User: The target is a bacterial blue (type 1) copper domain-containing protein.

Target sequence: MIMKKRSLLFGLSLMTAVSPVSLLAGPGHDEHSEGFFTRIKNAVFESYGEQLPFGRVGKSSEASKKVAIELNDQFRFSPEVIPVAVGETLQLDFKNTGQMRHEWVIGTPFEISEHLELMRRFPDMEHDEPHNVHVDPGQSRTLVWQFNREGRFEYACLLPGHYEAGMRGFAEVK

Starting minibinder: MLTVDELFEIYKEAYEELKKKYSPLRAIFKAALAIMRLEKAQGFSEEEIDELTEKVKEYLEKNR

Predicted complex (target, then binder):
Amino acid sequence: MIMKKRSLLFGLSLMTAVSPVSLLAGPGHDEHSEGFFTRIKNAVFESYGEQLPFGRVGKSSEASKKVAIELNDQFRFSPEVIPVAVGETLQLDFKNTGQMRHEWVIGTPFEISEHLELMRRFPDMEHDEPHNVHVDPGQSRTLVWQFNREGRFEYACLLPGHYEAGMRGFAEVK
Amino acid sequence: MLTVDELFEIYKEAYEELKKKYSPLRAIFKAALAIMRLEKAQGFSEEEIDELTEKVKEYLEKNR
């Protein structure tokens, strides 16, 4: 009855970080409609996975090249367009050359618009997602990303006012 | 039809459940996205959205 762990299953378990605590707690829910709670849980939980519509976290050992990305206080990324061959894994090396905090968030244009709306409503809300990078003044950060979906994906700084000032660009994945 | 108060309760419940699986920062963001999508699907007025926004802000400040 104890399932033997395989390398793949073991790695997947570590990547998902799904705790068996939920199974051990298995008690029923409150007076709330189980339909509401279950629907919210399933919608958020089932869409969780590591594969996103614009790619996934990549392994540095699989990176085909490195791309330097500057973030600056003119509210610009350099470059503003990154051409990518579909299936490529890139190491993205961020450098904030300014004195303001900046970020790099990638998504479909629709997902970026949702994030932007949330940041306008909740300007102090942190977003700690695998496709987000915060870069403090003078800081360097790295993100390894596999662009395994074709498309034109937007990247942006969604700190209040920065997107509107033009701090955005695109990864064109063909 | 969900009221603002009912949707706020759903936000709090979603956050508590998501914390079982994700870091607190990820749970906060995911719960906010889910609520925003429900607001749009139900056609919340701007006034209802503003009211819910203030409830969520207050909640997050109290539970930092």

Model: Every structure and binding effect described here is predicted by computation, not measured.

User: The first design makes the binder edits L2F and A32L. L2 has no steady target contact, while A32, in helix 2, lies against target L118 and M125. For predicted binding, is this an upgrade or a downgrade?

Model: An upgrade, so it becomes the parent sequence. L32 packs against target L118 and F122, and in the shifted pose binder S23 hydrogen-bonds to target D128. F2 makes no steady contact. Leucine probably fills this hydrophobic patch better than alanine, though neither edit is tested alone.

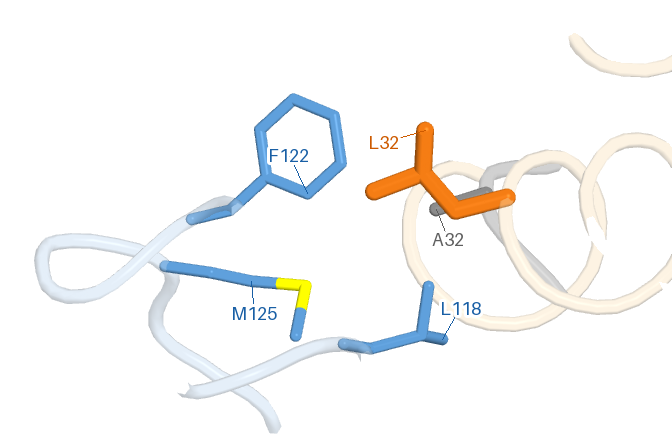
A32L beside target L118, F122 and M125, with the old side chain gray, the new one orange and target residues blue. These views use one predicted model apiece and draw its polar contacts as dashes; the discussion ignores those that don't recur across predictions.

User: Next come S23Y and R37L. S23 has that hydrogen bond, and R37 forms a salt bridge with target E114. Statement: these edits would impair predicted recognition of the target. True?

Model: True, and severely. No reliable pose emerges. Both edits remove a polar partner for a target carboxylate, and either loss could be responsible.

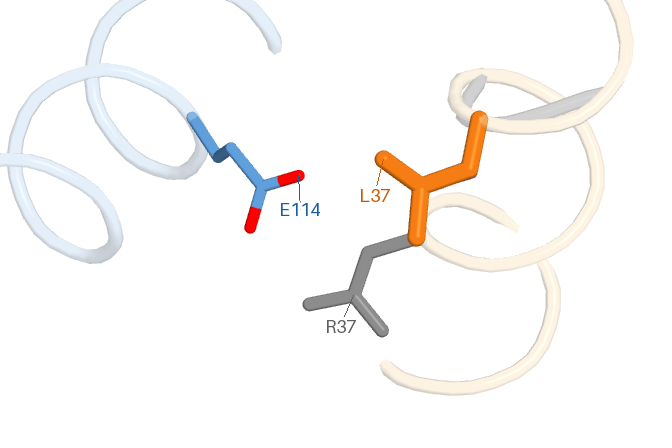
R37L overlaid on the parent pose near target E114.

User: Now L25V, R26Q, L33F and I49R. L25 touches target E126 and D128, R26 pairs with target E50 and E129, L33 contacts target E114 and L118, and I49 grazes target R121. Is predicted binding more or less avid than the parent's?

Model: Less avid. Q26 hydrogen-bonds to the backbone of target D128 but forms no salt bridges. V25 touches target E126 and H127, F33 adds target H115, and R49 makes only glancing contact. Losing a positive charge among acidic neighbors is one plausible cost.

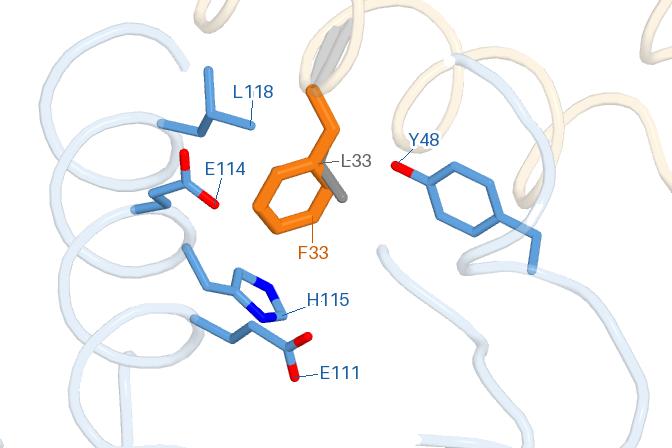
L33F near target Y48, E114, H115 and L118.

User: Take L32M with L33V. Both leucines rest on target L118, with L32 also on target F122 and L33 on target E114. A predicted upgrade or downgrade?

Model: A large downgrade. M32 keeps the same partners, but V33 hardly reaches its own, and binder S23 loses its hydrogen bond. Valine seems too short here, although methionine may contribute too.

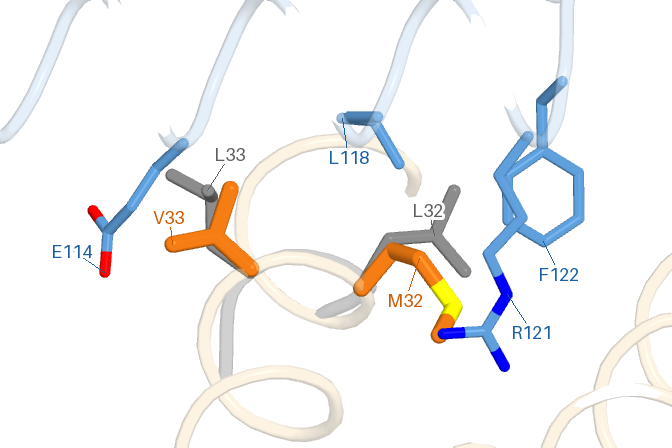
L32M and L33V near target E114, L118 and F122.

User: Consider R26I, F29Y, L32V and V56W. R26 holds its salt bridges, F29 sits among target H115, L118, M125 and E129, and L32 and V56 share target F122. The claim is that predicted recognition would suffer. True?

Model: True, badly, and the binder has no dependable placement. A lost charge and three reshaped hydrophobic contacts offer too many possible causes to separate.

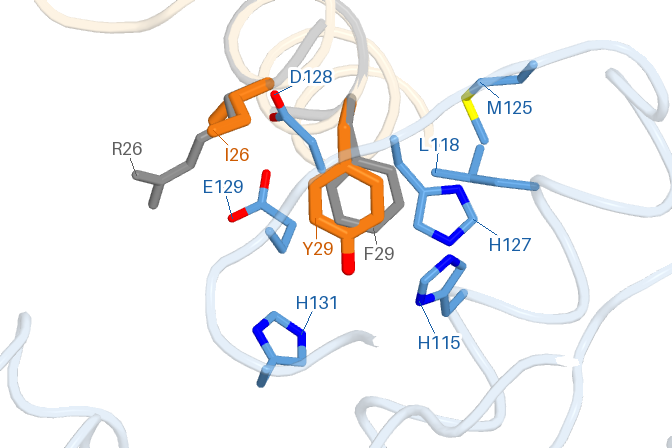
F29Y and R26I overlaid on the parent pose near target H115, L118, D128 and E129.

User: F29Y now comes with K30R, E39M and V56A. F29 is in the same site, K30 brushes target E129, E39 pairs with target R121, and V56 touches target F122. Should this design bind more or less avidly?

Model: Less avidly, by prediction. Y29 adds target H127, and R30 gains target Y48 and a salt bridge to target E129. However, M39 and A56 lose steady contact, and binder R26 loses both salt bridges. Those losses may outweigh the gains.

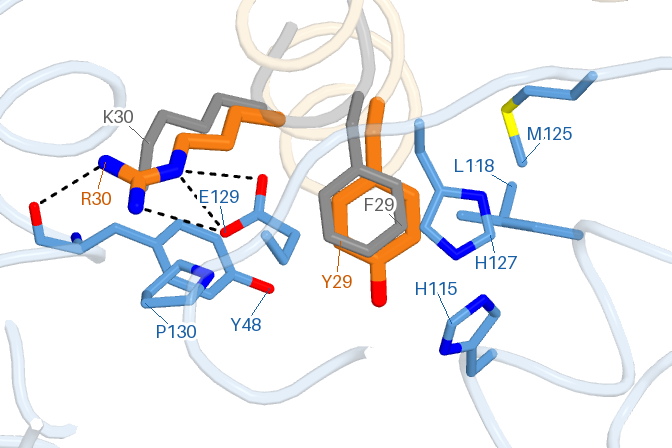
F29Y and K30R near target Y48, H115, H127 and E129.

User: How about Y22K, R26D, L32F and R64H? Y22 and R64 have no steady target contact, R26 pairs with target E50 and E129, and L32 meets target L118 and F122. Upgrade or downgrade in the prediction?

Model: A steep downgrade, with no credible pose. Aspartate at binder position 26 would face several target carboxylates, so repulsion is a likely factor. The bulkier F32 could also interfere.

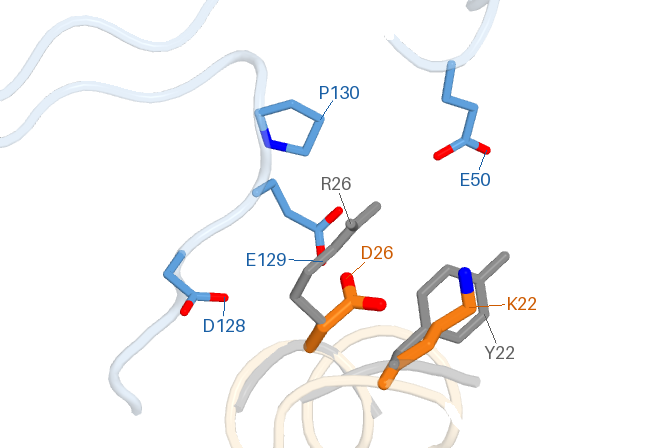
R26D and Y22K overlaid on the parent pose near target E50, D128 and E129.

User: This design combines F29Y and M36E. F29 contacts target H115, L118, M125 and E129, while M36 lies across target E114, E117 and L118. Statement: predicted recognition would be impaired. True?

Model: True, and greatly. Y29 retains its partners, E36 loses target E117, and binder R26 trades its salt bridges for one with target D128. A negative charge beside two target glutamates is probably unfavorable, and the tyrosine hydroxyl may carry its own cost.

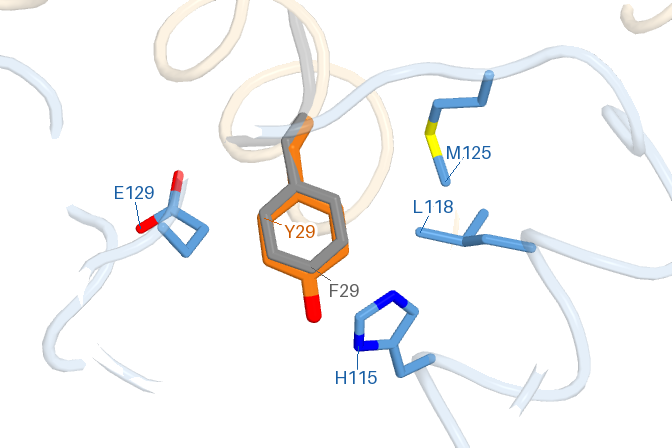
F29Y among target H115, L118, M125 and E129.

User: Next are M36Q and I49V. M36 spans target E114, E117 and L118, and I49 only just reaches target R121. Is modelled binding more or less avid?

Model: About equally avid, and the parent sequence stays. Q36 still packs on target E117 and L118 and hydrogen-bonds to target R121 and the backbone of target E114. V49 settles against target R121. A long, neutral side chain appears acceptable at binder position 36, even when polar.

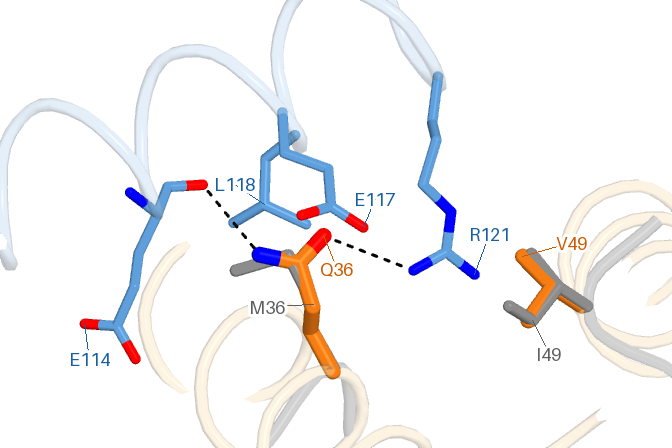
M36Q and I49V near target E114, E117, L118 and R121.

User: Now L33V with I49L. L33 packs against target E114 and L118, and I49 skims target R121. Is that a predicted upgrade or downgrade?

Model: A downgrade. L49 remains marginal, while V33 again falls short of both partners and binder S23 loses its hydrogen bond. The repetition suggests that binder position 33 needs leucine's reach.

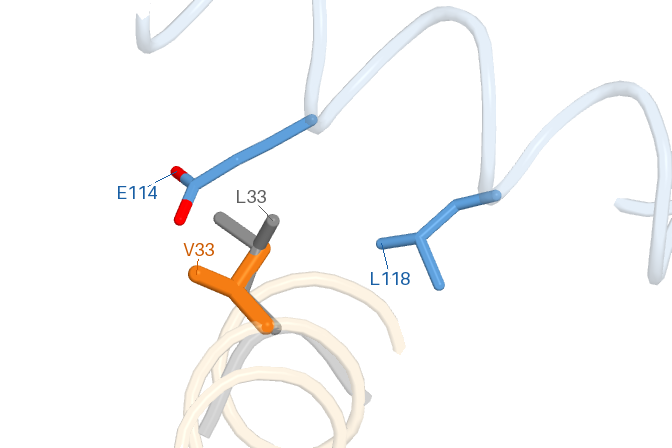
L33V near target E114 and L118.

User: Take L32A and M36T. L32 covers target L118 and F122, and M36 covers target E114, E117 and L118. These edits would weaken predicted recognition: true or false?

Model: True, by a wide margin. A32 returns to target L118 and M125, and T36 has only a hydrogen bond to target R121. Shortening both side chains probably leaves the hydrophobic patch poorly covered.

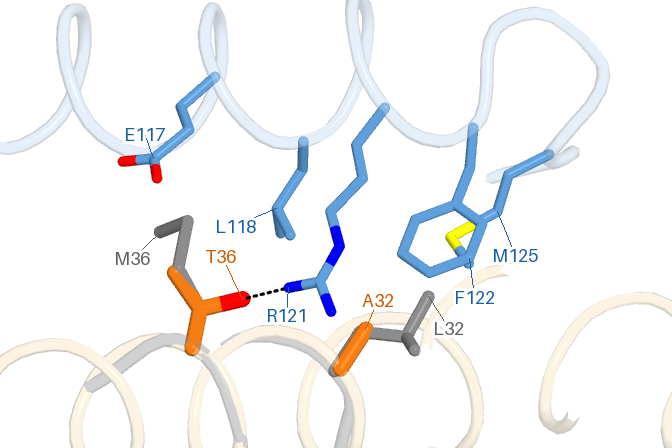
M36T and L32A near target L118, R121, F122 and M125.

User: What about L32V with L33F? L32 meets target L118 and F122, and L33 meets target E114 and L118. Would you expect more or less avid binding?

Model: Less avid, according to the prediction. V32 adds target M125 and F33 adds target H115, but the pose moves, costing binder S23 its hydrogen bond and binder R26 both salt bridges. The extra packing seems not to repay those losses.

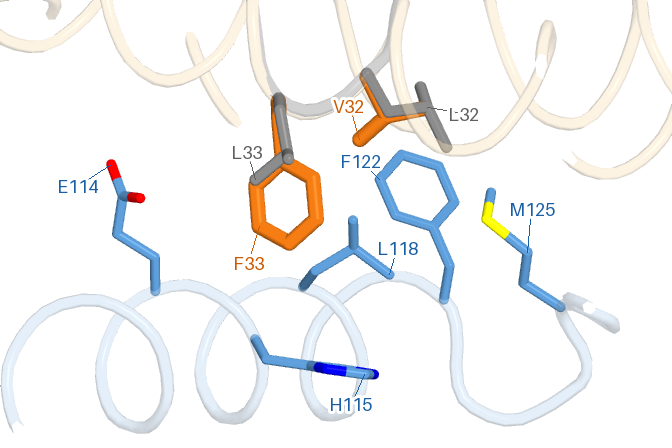
L32V and L33F near target H115, L118, F122 and M125.

User: Here are R26L and M36Y. R26 bridges target E50 and E129, and M36 rests on target E114, E117 and L118. For predicted binding, upgrade or downgrade?

Model: A major downgrade, without a trustworthy pose. Every design replacing binder R26 so far has fared worse, which points toward the lost arginine. The tyrosine's own effect cannot be read from this pair.

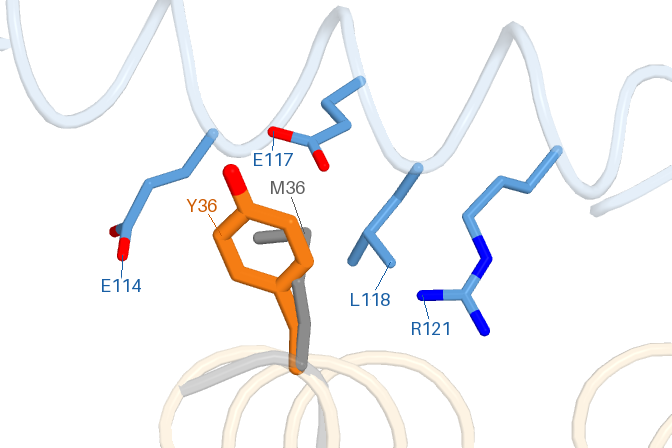
M36Y overlaid on the parent pose near target E114, E117, L118 and R121.

User: Consider L25H, F29Y, R37H and K40S. L25 touches target E126 and D128, and F29 sits by target H115, L118, M125 and E129. R37 and K40 pair with target E114 and E117, respectively. Statement: predicted recognition would be impaired. True?

Model: True, heavily, and no convincing pose is found. Histidine is mostly neutral and serine is uncharged, so two salt bridges are probably forfeited. The other two edits may add to the damage.

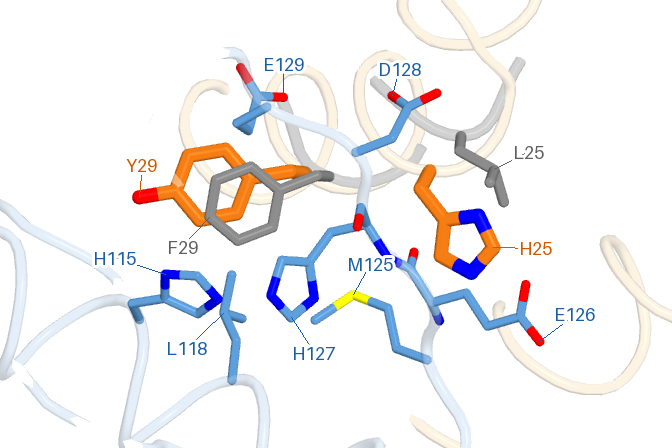
F29Y and L25H overlaid on the parent pose near target H115, L118, E126 and D128.

User: Next, R37Y and K57V. R37 pairs with target E114, while K57 lies on target F122 and hydrogen-bonds to the backbone of target R121. More or less avid in the prediction?

Model: Far less avid, with the pose left uncertain. All three designs replacing binder R37 end this way, suggesting that its salt bridge matters, although each carries other edits. Valine also cannot supply lysine's side-chain hydrogen bond.

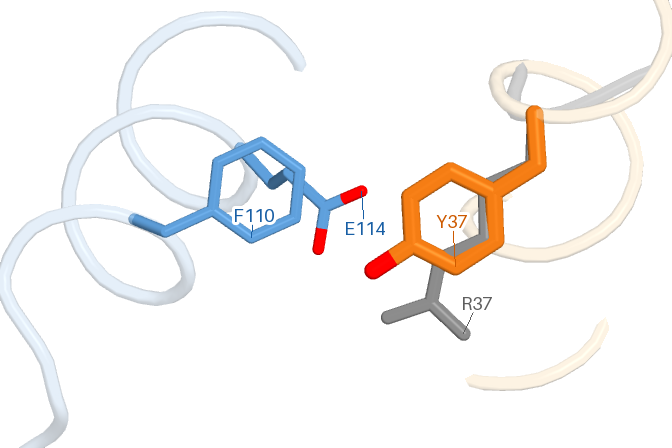
R37Y overlaid on the parent pose near target F110 and E114.

User: Now L25G and L33Y. L25 lies against target E126 and D128, and L33 against target E114 and L118. Does the prediction make this an upgrade or a downgrade?

Model: A downgrade. Y33 keeps its partners and adds a hydrogen bond to the backbone of target E111, but G25 has almost no contact. Glycine gives up packing and tends to destabilize helices, which may explain the result.

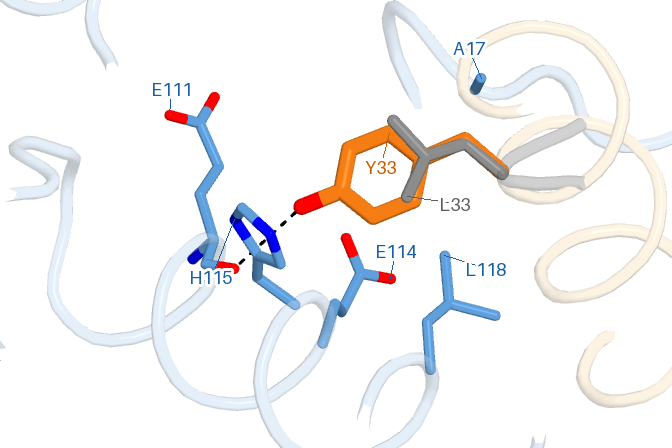
L33Y near target E111, E114, H115 and L118.

User: This design has L18F and L25K. L18, in helix 1, has no steady target contact, and L25 touches target E126 and D128. Statement: the pair would impair predicted recognition. True?

Model: Not true; recognition is predicted to improve, and this becomes the parent sequence. K25 packs against target E126 and forms a salt bridge with it, while F18 has no steady contact. A positive charge plausibly suits this acidic loop better than leucine, though the edits are not separated.

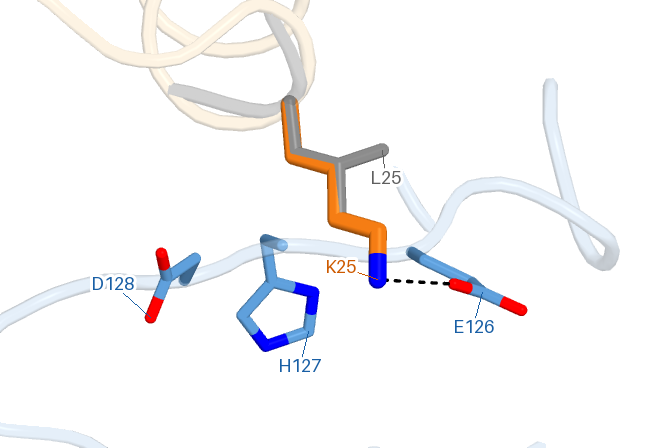
L25K near target E126, H127 and D128.

User: Then come K19N and L32F. K19 has no steady target contact, and L32 packs against target L118 and F122. Is predicted binding more or less avid than the new parent's?

Model: Much less avid. N19 stays out of steady contact. F32 adds target R121, but binder K57 loses its hydrogen bond to that residue's backbone. The ring may be too bulky, or asparagine may weaken helix 1; the contacts alone do not explain so large a drop.

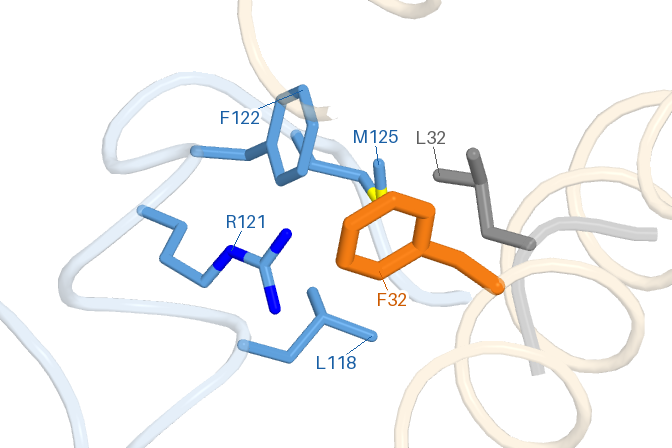
L32F near target L118, R121, F122 and M125.

User: Take Y22F, K30R, M36Y and L38I. Y22 and K30 lack steady target contacts, M36 lies on target E114, E117 and L118, and L38 touches target L14. A predicted upgrade or downgrade?

Model: An upgrade, so all four edits carry forward. R30 forms a salt bridge with target E129, packs on target Y48 and hydrogen-bonds to its backbone. Y36 keeps methionine's partners, while F22 and I38 have no steady contact. Binder R26 switches its salt bridge from target E129 to D128, and binder K40 loses its bridge to target E117. R30 is a plausible contributor, but both K30R and M36Y also appear in poorer designs, so their value may depend on the accompanying edits.

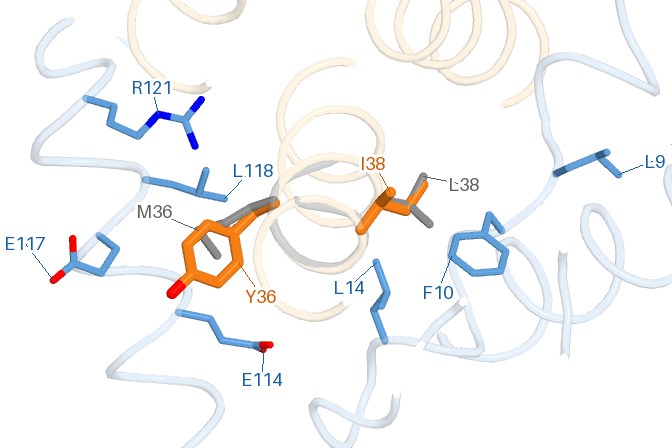
M36Y and L38I near target L14, E114, E117 and L118.

User: Which design is best overall?

Model: That last one, which carries L2F, L18F, Y22F, L25K, K30R, A32L, M36Y and L38I. It is predicted to bind far better than the start, with a confidently modelled interface in which binder F18 also reaches target V44 and F45.

Final sequence: MFTVDELFEIYKEAYEEFKKKFSPKRAIFRALLAIYRIEKAQGFSEEEIDELTEKVKEYLEKNR

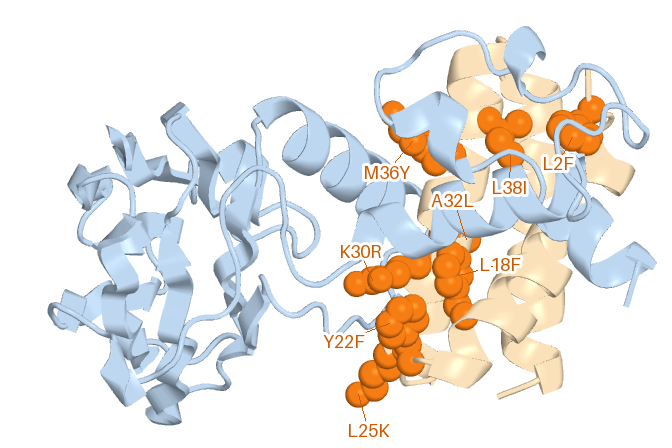
The final complex, with the target pale blue, the binder pale orange and side chains that differ from the start as orange spheres.

User: What does this target want from a binder?

Model: The predictions favor a hydrophobic center bordered by complementary charges, mostly on the binder's helix 2. Binder F29, L32 and L33 cover target L118 and its neighbors, including F122 and M125. Binder position 36 suits a long, uncharged side chain such as methionine, glutamine or tyrosine.

Around that center, the predictions favor positive binder residues facing target acids: K25 for E126, R26 for D128, R30 for E129 and R37 for E114. Binder S23 adds a hydrogen bond to target D128. On the other side, binder E39 pairs with target R121, while T53, V56 and K57 of helix 3 pack against target F122.

They disfavor replacing binder R26 or R37, putting acids at binder positions 26 or 36, shortening position 36 to threonine, using tyrosine at position 29, and exchanging the leucines at positions 32 and 33 for smaller or aromatic residues. Since every design combines edits, these preferences are inferences from recurring patterns.